Nanobody replacements against a bacterial carboxyvinyl-carboxyphosphonate phosphorylmutase

The starting design is a 124-residue nanobody (VHH) modelled against two helical stretches and an adjoining loop of bacterial carboxyvinyl-carboxyphosphonate phosphorylmutase. All structures and outcomes here come from computation, and none rests on a measured affinity. Residues are numbered sequentially along each chain, not by an antibody scheme.

Target sequence: MPFPFLLTARAENLLHGRMDFDDTLRRLVAYAEAGAHVLYAPGLRTREEIIAVVRAVAPRPVNVLMGIGGVTLSVADLSECGVKRISVGSSLARAAFGGLHRAAEEIRNSGTFNYAAQALPFDQLNTLFKD

Starting design: QVQLQESGGGLVQAGESLRLSCAASGGTSSIIWMGWFRQAPGKEREFVASIWPRQGKPYAMDFVKGRFTISRDNSKNTLYLQMNSLKPEDTAVYYCAAIARIPGGGPVDVSLYWGQGTQVTVSS

Backbone model:
Amino acid sequence: MPFPFLLTARAENLLHGRMDFDDTLRRLVAYAEAGAHVLYAPGLRTREEIIAVVRAVAPRPVNVLMGIGGVTLSVADLSECGVKRISVGSSLARAAFGGLHRAAEEIRNSGTFNYAAQALPFDQLNTLFKD
Amino acid sequence: QVQLQESGGGLVQAGESLRLSCAASGGTSSIIWMGWFRQAPGKEREFVASIWPRQGKPYAMDFVKGRFTISRDNSKNTLYLQMNSLKPEDTAVYYCAAIARIPGGGPVDVSLYWGQGTQVTVSS
Repeated sequence: MPFPFLLTARAENLLHGRMDFDDTLRRLVAYAEAGAHVLYAPGLRTREEIIAVVRAVAPRPVNVLMGIGGVTLSVADLSECGVKRISVGSSLARAAFGGLHRAAEEIRNSGTFNYAAQALPFDQLNTLFKD
Repeated sequence: QVQLQESGGGLVQAGESLRLSCAASGGTSSIIWMGWFRQAPGKEREFVASIWPRQGKPYAMDFVKGRFTISRDNSKNTLYLQMNSLKPEDTAVYYCAAIARIPGGGPVDVSLYWGQGTQVTVSS
């Protein structure tokens, strides 16, 4: 059974600047000492913060949350920081709904269907779901 | 309650060495983690190195790898940072930090404590 609650609760509590970093560090150190195998750090926003936490709790692996809060680090960036796991939360689903929303806005506001040129072809879509 | 006092900072020339000390007092048996951070003027505080007292395994950031060594004397509750081959970009206030269990708390109830900092200035 996964434990997404811990990450979600910490993310909501940790969105306020420098206090977010200190609180994240303190909590992850405590969880590592208590025997957690993987540490979730949803409130880390910069390379410097991520590197600092990864090294501070080494050798325990750190999972970071991407796709939320305007953080735009790439997989390559995160790998260079020593991150072992990446979570995206609901961001992939919300990206899909964003496409739907923009298409609906085109119809409503312009009365056109230009969005259809960017739609995934039906046979490609069927191939994704064959398995 | 844990109290931390740094010492050993100063003005040195590039290429020289310094050894920083951080004396811990108050509730030191509850300390589970200690580390060094630094902050240069106009920059964010950055992590330098840490040690887990029970495991004794030190970790240091890559930008100081091979130059800085963290260690701890458990009998004196003192954390050290040996800084060799110092460069002007190492100029900063260096802060000692400790994370300790809260008395009467659960296994994840901890507090983070900071020292007042010690200035290291490296001239070229």

The target's first helical stretch presents nonpolar Phe21, Leu25, Val29 and Ala30 among charged Asp22, Arg26 and Glu33. The binder covers it mainly with CDR1 and CDR3, while its CDR2 and framework reach the second stretch, around target Arg55 and Ala56. Each mutant is made from, and compared with, the template, meaning the best design so far.

Mutant 1. p.Val110Tyr alters a CDR3 residue that rests on target Arg26 and Ala30 and hydrogen-bonds to Arg26 through its backbone. It is predicted to reduce affinity, and the template stays. Tyrosine keeps the hydrogen bond but lies against Ala30 and Glu33. Binder Arg101 loses its salt bridge to Glu33, and binder Trp52 its contact there. The larger ring probably crowds these neighbours, a cost that new polar contacts elsewhere do not repay.

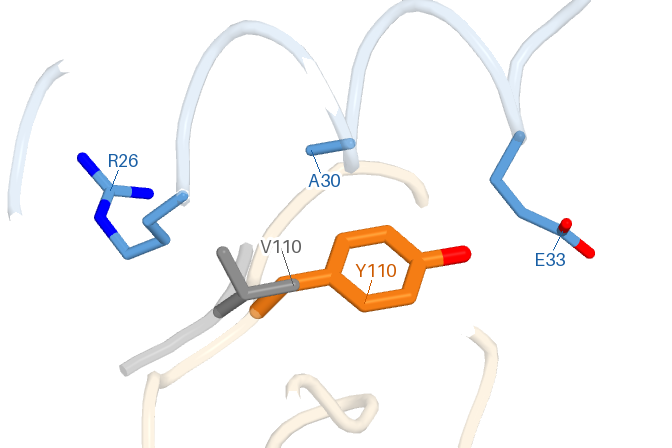
Close-up of p.Val110Tyr with the old side chain in gray, the new one in orange, and target Arg26, Ala30 and Glu33 in blue. Throughout, dashed lines are the polar contacts of just the one model drawn; some don't hold up in repeat predictions, and the text doesn't count them.

Mutant 2. p.Pro58Gly replaces a CDR2 proline that has no steady target contact. The prediction comes out better, and this mutant becomes the template. Glycine makes no contact either, but binder Ser50 and Trp52 gain hydrogen bonds to the backbone of target Ala56 and Ala58 respectively, while a few nonpolar contacts elsewhere lapse. Exchanging a rigid residue for a flexible one may let CDR2 settle against the target's main chain.

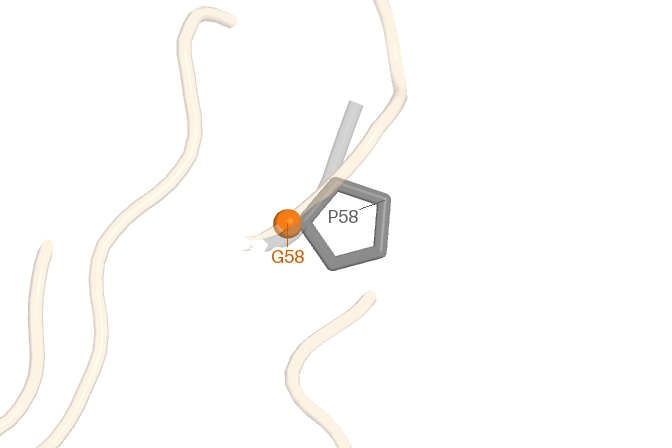
Close-up of p.Pro58Gly, with no target residue near enough to draw.

Mutant 3. p.Trp52Val shrinks a CDR2 side chain that contacts target Val29, Ala32, Val57 and Arg60, at a position that hydrogen-bonds to the backbone of Val57 and Ala58. It is a large setback for predicted binding and is dropped. Valine only grazes Glu33, and binder Ser50 loses its packing against Ala56. Valine is probably too short to span the two helical stretches, and it lacks the indole's hydrogen-bond donor.

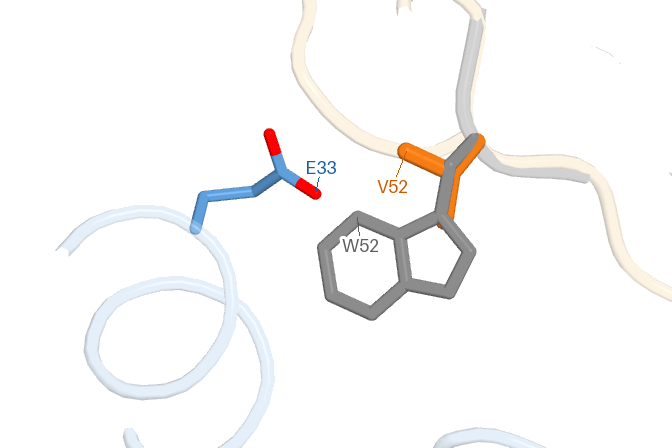
Close-up of p.Trp52Val with target Glu33, the old binder laid onto the new pose.

Mutant 4. p.Arg54Thr removes a CDR2 arginine that forms a salt bridge with target Glu33. It is predicted to leave the nanobody a poorer binder, so arginine stays. Threonine has no steady contact with the target. Short and uncharged, it cannot stand in for the ion pair, which likely accounts for the loss.

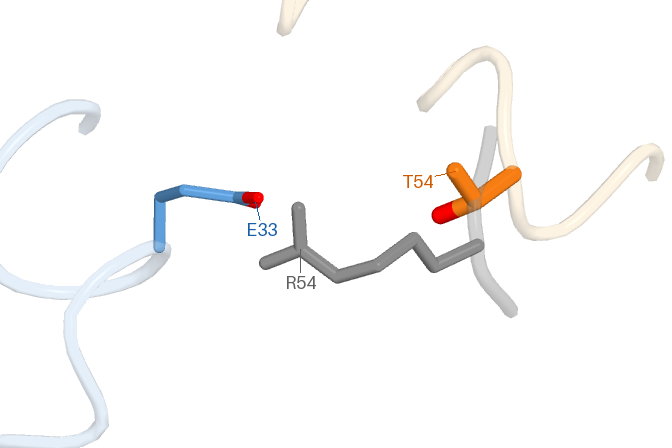
Close-up of p.Arg54Thr with target Glu33.

Mutant 5. p.Ser111Pro changes a CDR3 serine with no lasting target contact. Modelled binding is essentially unaffected, and the template is kept. Proline also stays clear of the target, while binder Ile99 and Val108 pick up contacts with target Arg26 to no evident benefit. The loop appears to tolerate a stiffer backbone here.

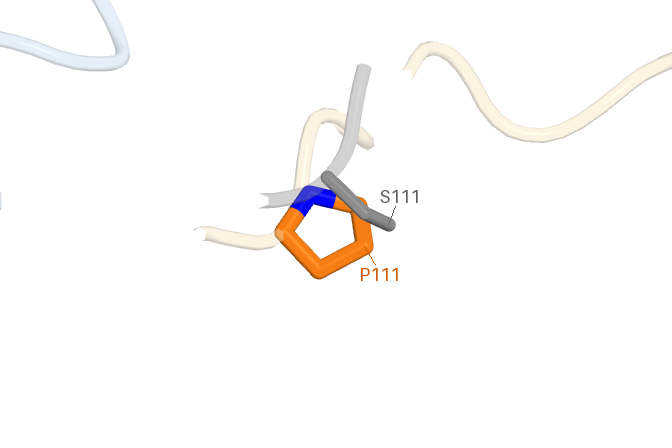
Close-up of p.Ser111Pro, with no target residue within drawing range.

Mutant 6. p.Ile99Leu swaps in an isomer at a CDR3 position seated on target Leu25 and Val29. One would expect this variant to bind far more weakly, and it is discarded. The binder can no longer be placed reliably, so there are no new contacts to read. Since size and hydrophobicity hardly change, shape may be the issue: isoleucine branches at the beta carbon, leucine one carbon farther out.

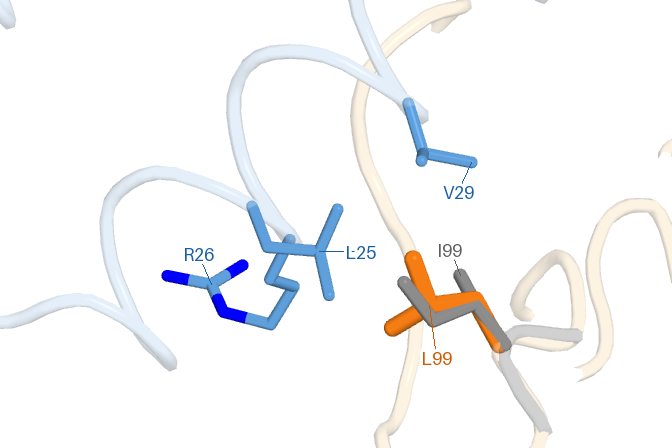
Close-up of p.Ile99Leu with target Leu25, Arg26 and Val29, the variant laid onto the earlier design's pose.

Mutant 7. p.Val108Asp puts a charge at a CDR3 position that only brushes target Ala30 and Ala34. It is predicted to lower affinity and is not kept. Aspartate skims Ala30 and Tyr31. Such light contacts explain little, though a carboxylate may be costly to hold beside a largely nonpolar patch without a positive partner.

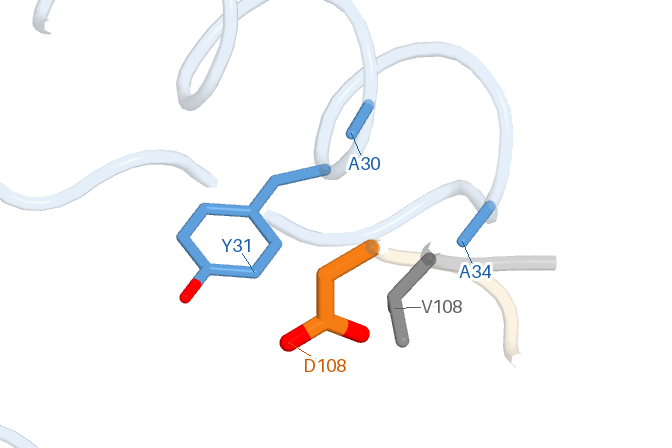
Close-up of p.Val108Asp with target Ala30, Tyr31 and Ala34.

Mutant 8. p.Trp33Asn replaces the CDR1 tryptophan that covers target Leu25 and Val29 and hydrogen-bonds to the backbone of Ala56. The computed result is far worse, and tryptophan stays. No dependable binding geometry emerges. Asparagine can donate a hydrogen bond, but it probably has neither the reach nor the nonpolar surface to serve both helical stretches.

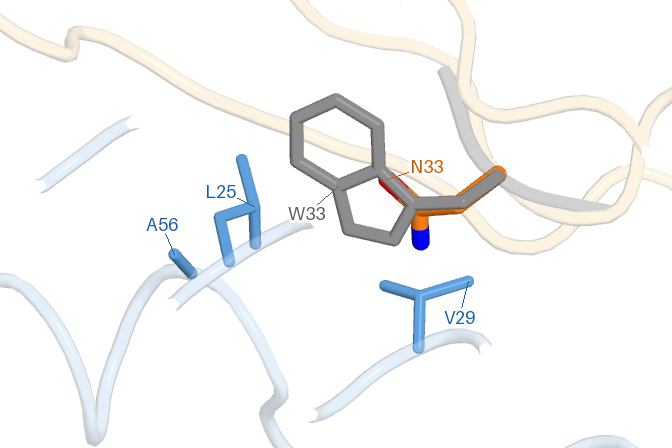
Close-up of p.Trp33Asn with target Leu25, Val29 and Ala56, the variant laid onto the earlier design's pose.

Mutant 9. p.Leu112Phe enlarges a CDR3 residue that, in the template, touches only target Asp22. It is an improvement for predicted binding and joins Gly58 in the new template. Phenylalanine keeps Asp22 and also reaches Leu25 and Arg26. Its broad, flat ring likely covers more of the helix, including the leucine and the aliphatic part of the arginine.

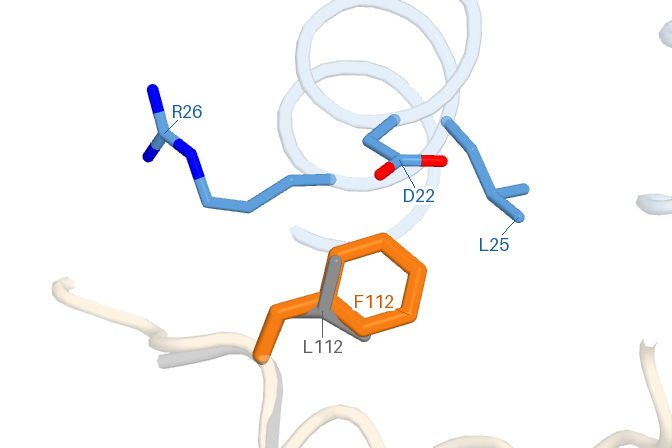
Close-up of p.Leu112Phe with target Asp22, Leu25 and Arg26.

Mutant 10. p.Pro53Leu exchanges a CDR2 proline that makes no consistent target contact. It is predicted to leave the binder about as good as before, and the template stands. Leucine finds no partner, and binder Ser50 stops packing against target Ala56 at no apparent cost. Given the result at position 58, removing a CDR2 proline does not seem to help in itself.

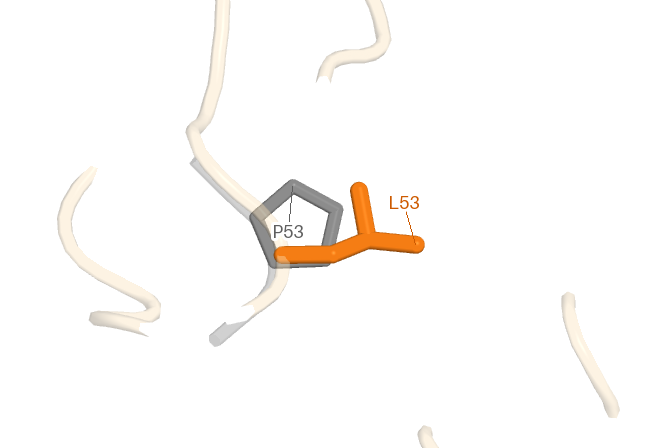
Close-up of p.Pro53Leu, with no target residue close enough to show.

Mutant 11. p.Phe112Glu substitutes an acid for the ring lying across target Asp22, Leu25 and Arg26. Predicted binding suffers badly, and phenylalanine is retained. The model settles on no trustworthy placement. Although glutamate could in principle pair with Arg26, it gives up the nonpolar cover and would bring negative charge near target Asp22 and Asp23, both plausible reasons for the drop.

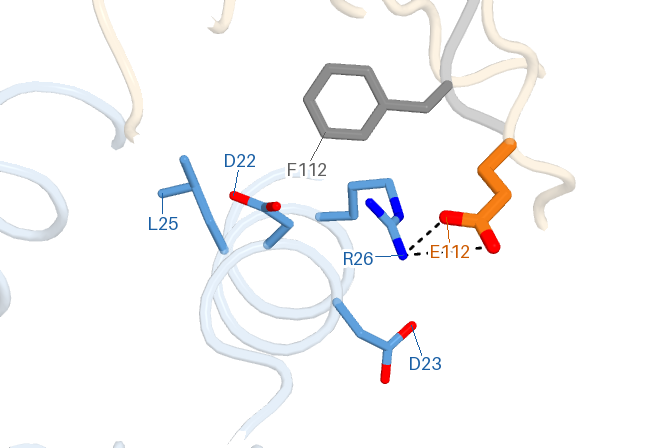
Close-up of p.Phe112Glu with target Asp22, Asp23, Leu25 and Arg26.

Mutant 12. p.Tyr59Asp alters a CDR2 tyrosine that leans on Ala58 and Pro59 in the target's loop. One would expect this variant to bind about as tightly as the template, which is kept. Aspartate touches only Ala58, binder Lys57 takes up the contact with Pro59, and binder Lys65 comes near the like-charged target Arg55. The ring seems dispensable, perhaps because a neighbour can fill in.

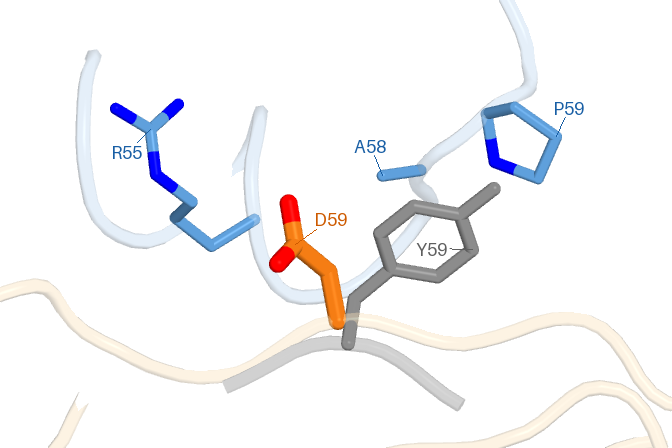
Close-up of p.Tyr59Asp with target Arg55, Ala58 and Pro59.

Mutant 13. p.Gly106Ser adds a side chain at a CDR3 position that has no steady target partner. It is predicted to preserve affinity, and the template is unchanged. Serine makes no contact and the rest of the interface holds, suggesting room here for a small polar group.

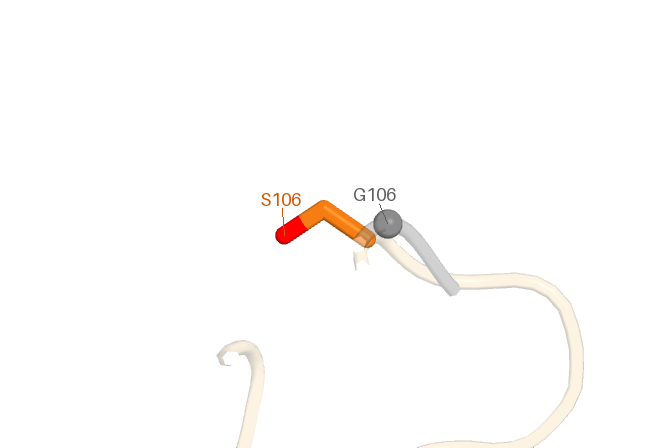
Close-up of p.Gly106Ser, with no target residue near enough to include.

Mutant 14. p.Phe112Tyr adds a hydroxyl to the ring that contacts target Asp22, Leu25 and Arg26. The prediction is roughly equivalent, so phenylalanine stays. Tyrosine keeps Asp22 and Arg26 and gains a hydrogen bond to the Asp22 backbone, but loses Leu25. The gain and loss may cancel. Taken with leucine and glutamate, this points to a preference for an aromatic ring.

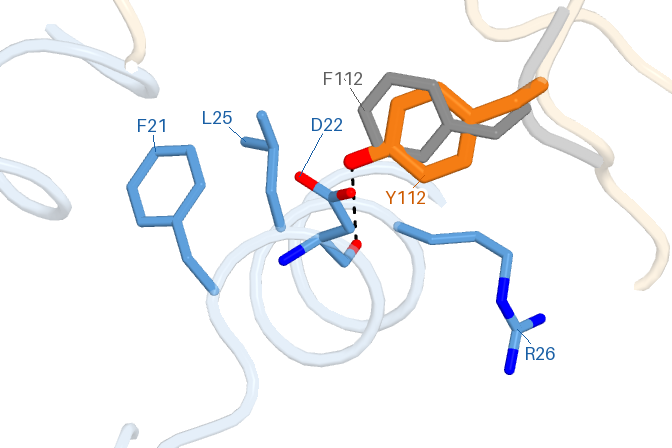
Close-up of p.Phe112Tyr with target Phe21, Asp22, Leu25 and Arg26.

Mutant 15. p.Ile99Tyr brings an aromatic ring to the position where isoleucine meets target Leu25 and Val29. It is a major setback for modelled binding and is not adopted. The binder's position on the target becomes uncertain. Tyrosine may be too bulky for the site and, like leucine, it lacks the beta branch.

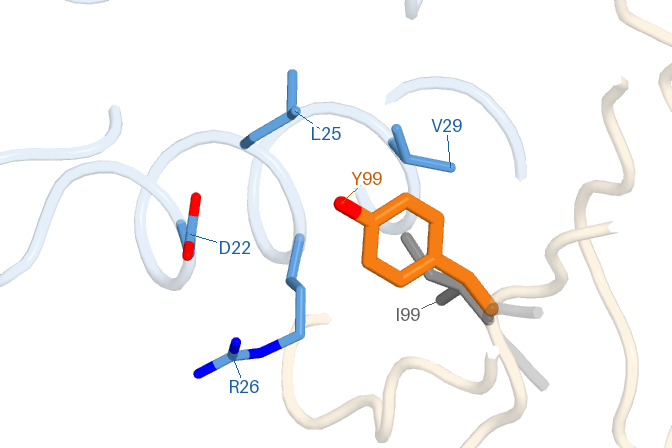
Close-up of p.Ile99Tyr with target Asp22, Leu25, Arg26 and Val29, drawn around the replaced side chain.

Mutant 16. p.Ile99Asn places a polar amide at the same contact with target Leu25 and Val29. It is predicted to leave the nanobody a much poorer binder, and isoleucine stays. Asparagine touches only Val29, and target Asp22 loses both its salt bridge with binder Arg45 and its contact with binder Phe112. With an isomer, a ring and an amide all faring badly, the site appears to need isoleucine's shape as well as its hydrophobicity.

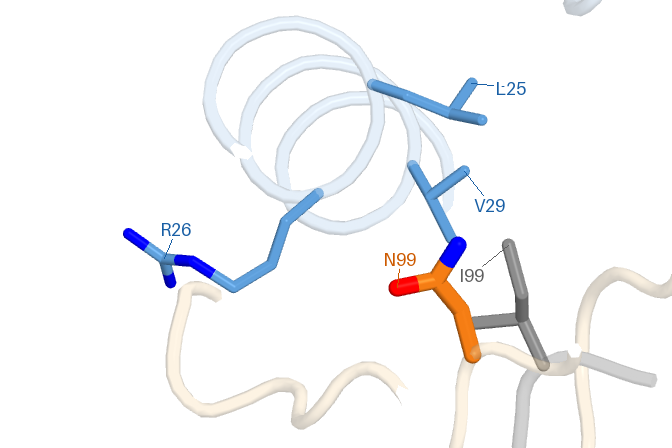
Close-up of p.Ile99Asn with target Leu25, Arg26 and Val29.

The best design overall is mutant 9, which carries p.Pro58Gly/p.Leu112Phe. It is predicted to bind far better than the starting design, and its modelled interface is moderately confident.

Final design: QVQLQESGGGLVQAGESLRLSCAASGGTSSIIWMGWFRQAPGKEREFVASIWPRQGKGYAMDFVKGRFTISRDNSKNTLYLQMNSLKPEDTAVYYCAAIARIPGGGPVDVSFYWGQGTQVTVSS

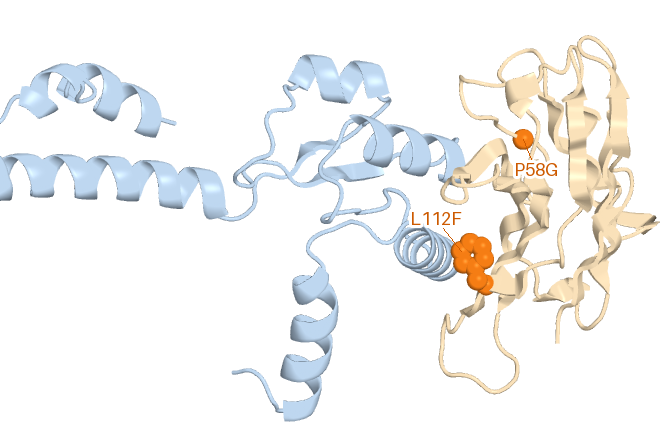
The whole final complex, with the target in pale blue, the binder in pale orange and the side chains that differ from the start as orange spheres.

Against this target, the predictions favor close nonpolar cover of Leu25 and Val29, with hydrogen bonds to the main chain from Arg55 to Ala58. Binder Trp33 and Trp52 each supply both a large ring and such bonding, and Ile99 appears to supply an exact fit. They also favor an aromatic residue, phenylalanine or tyrosine, at binder position 112 by target Asp22 and Arg26, compact valine over tyrosine at 110, and glycine over proline at 58.

Around this core, the models pair target acids with binder arginines: Asp22 with Arg45, and Glu33 with Arg101. Binder Arg54 is favored over threonine too, although its salt bridge is not a steady feature of the final model. Binder Asp62 pairs with target Arg55, and framework Phe37 and Phe47 cover target Phe21, but none of these three binder residues is varied here. Binder positions 53, 59, 106 and 111 each tolerate the one replacement tried. The predictions argue against shrinking either tryptophan, reshaping Ile99, adding bulk at 110, or placing an acid at 108 or 112.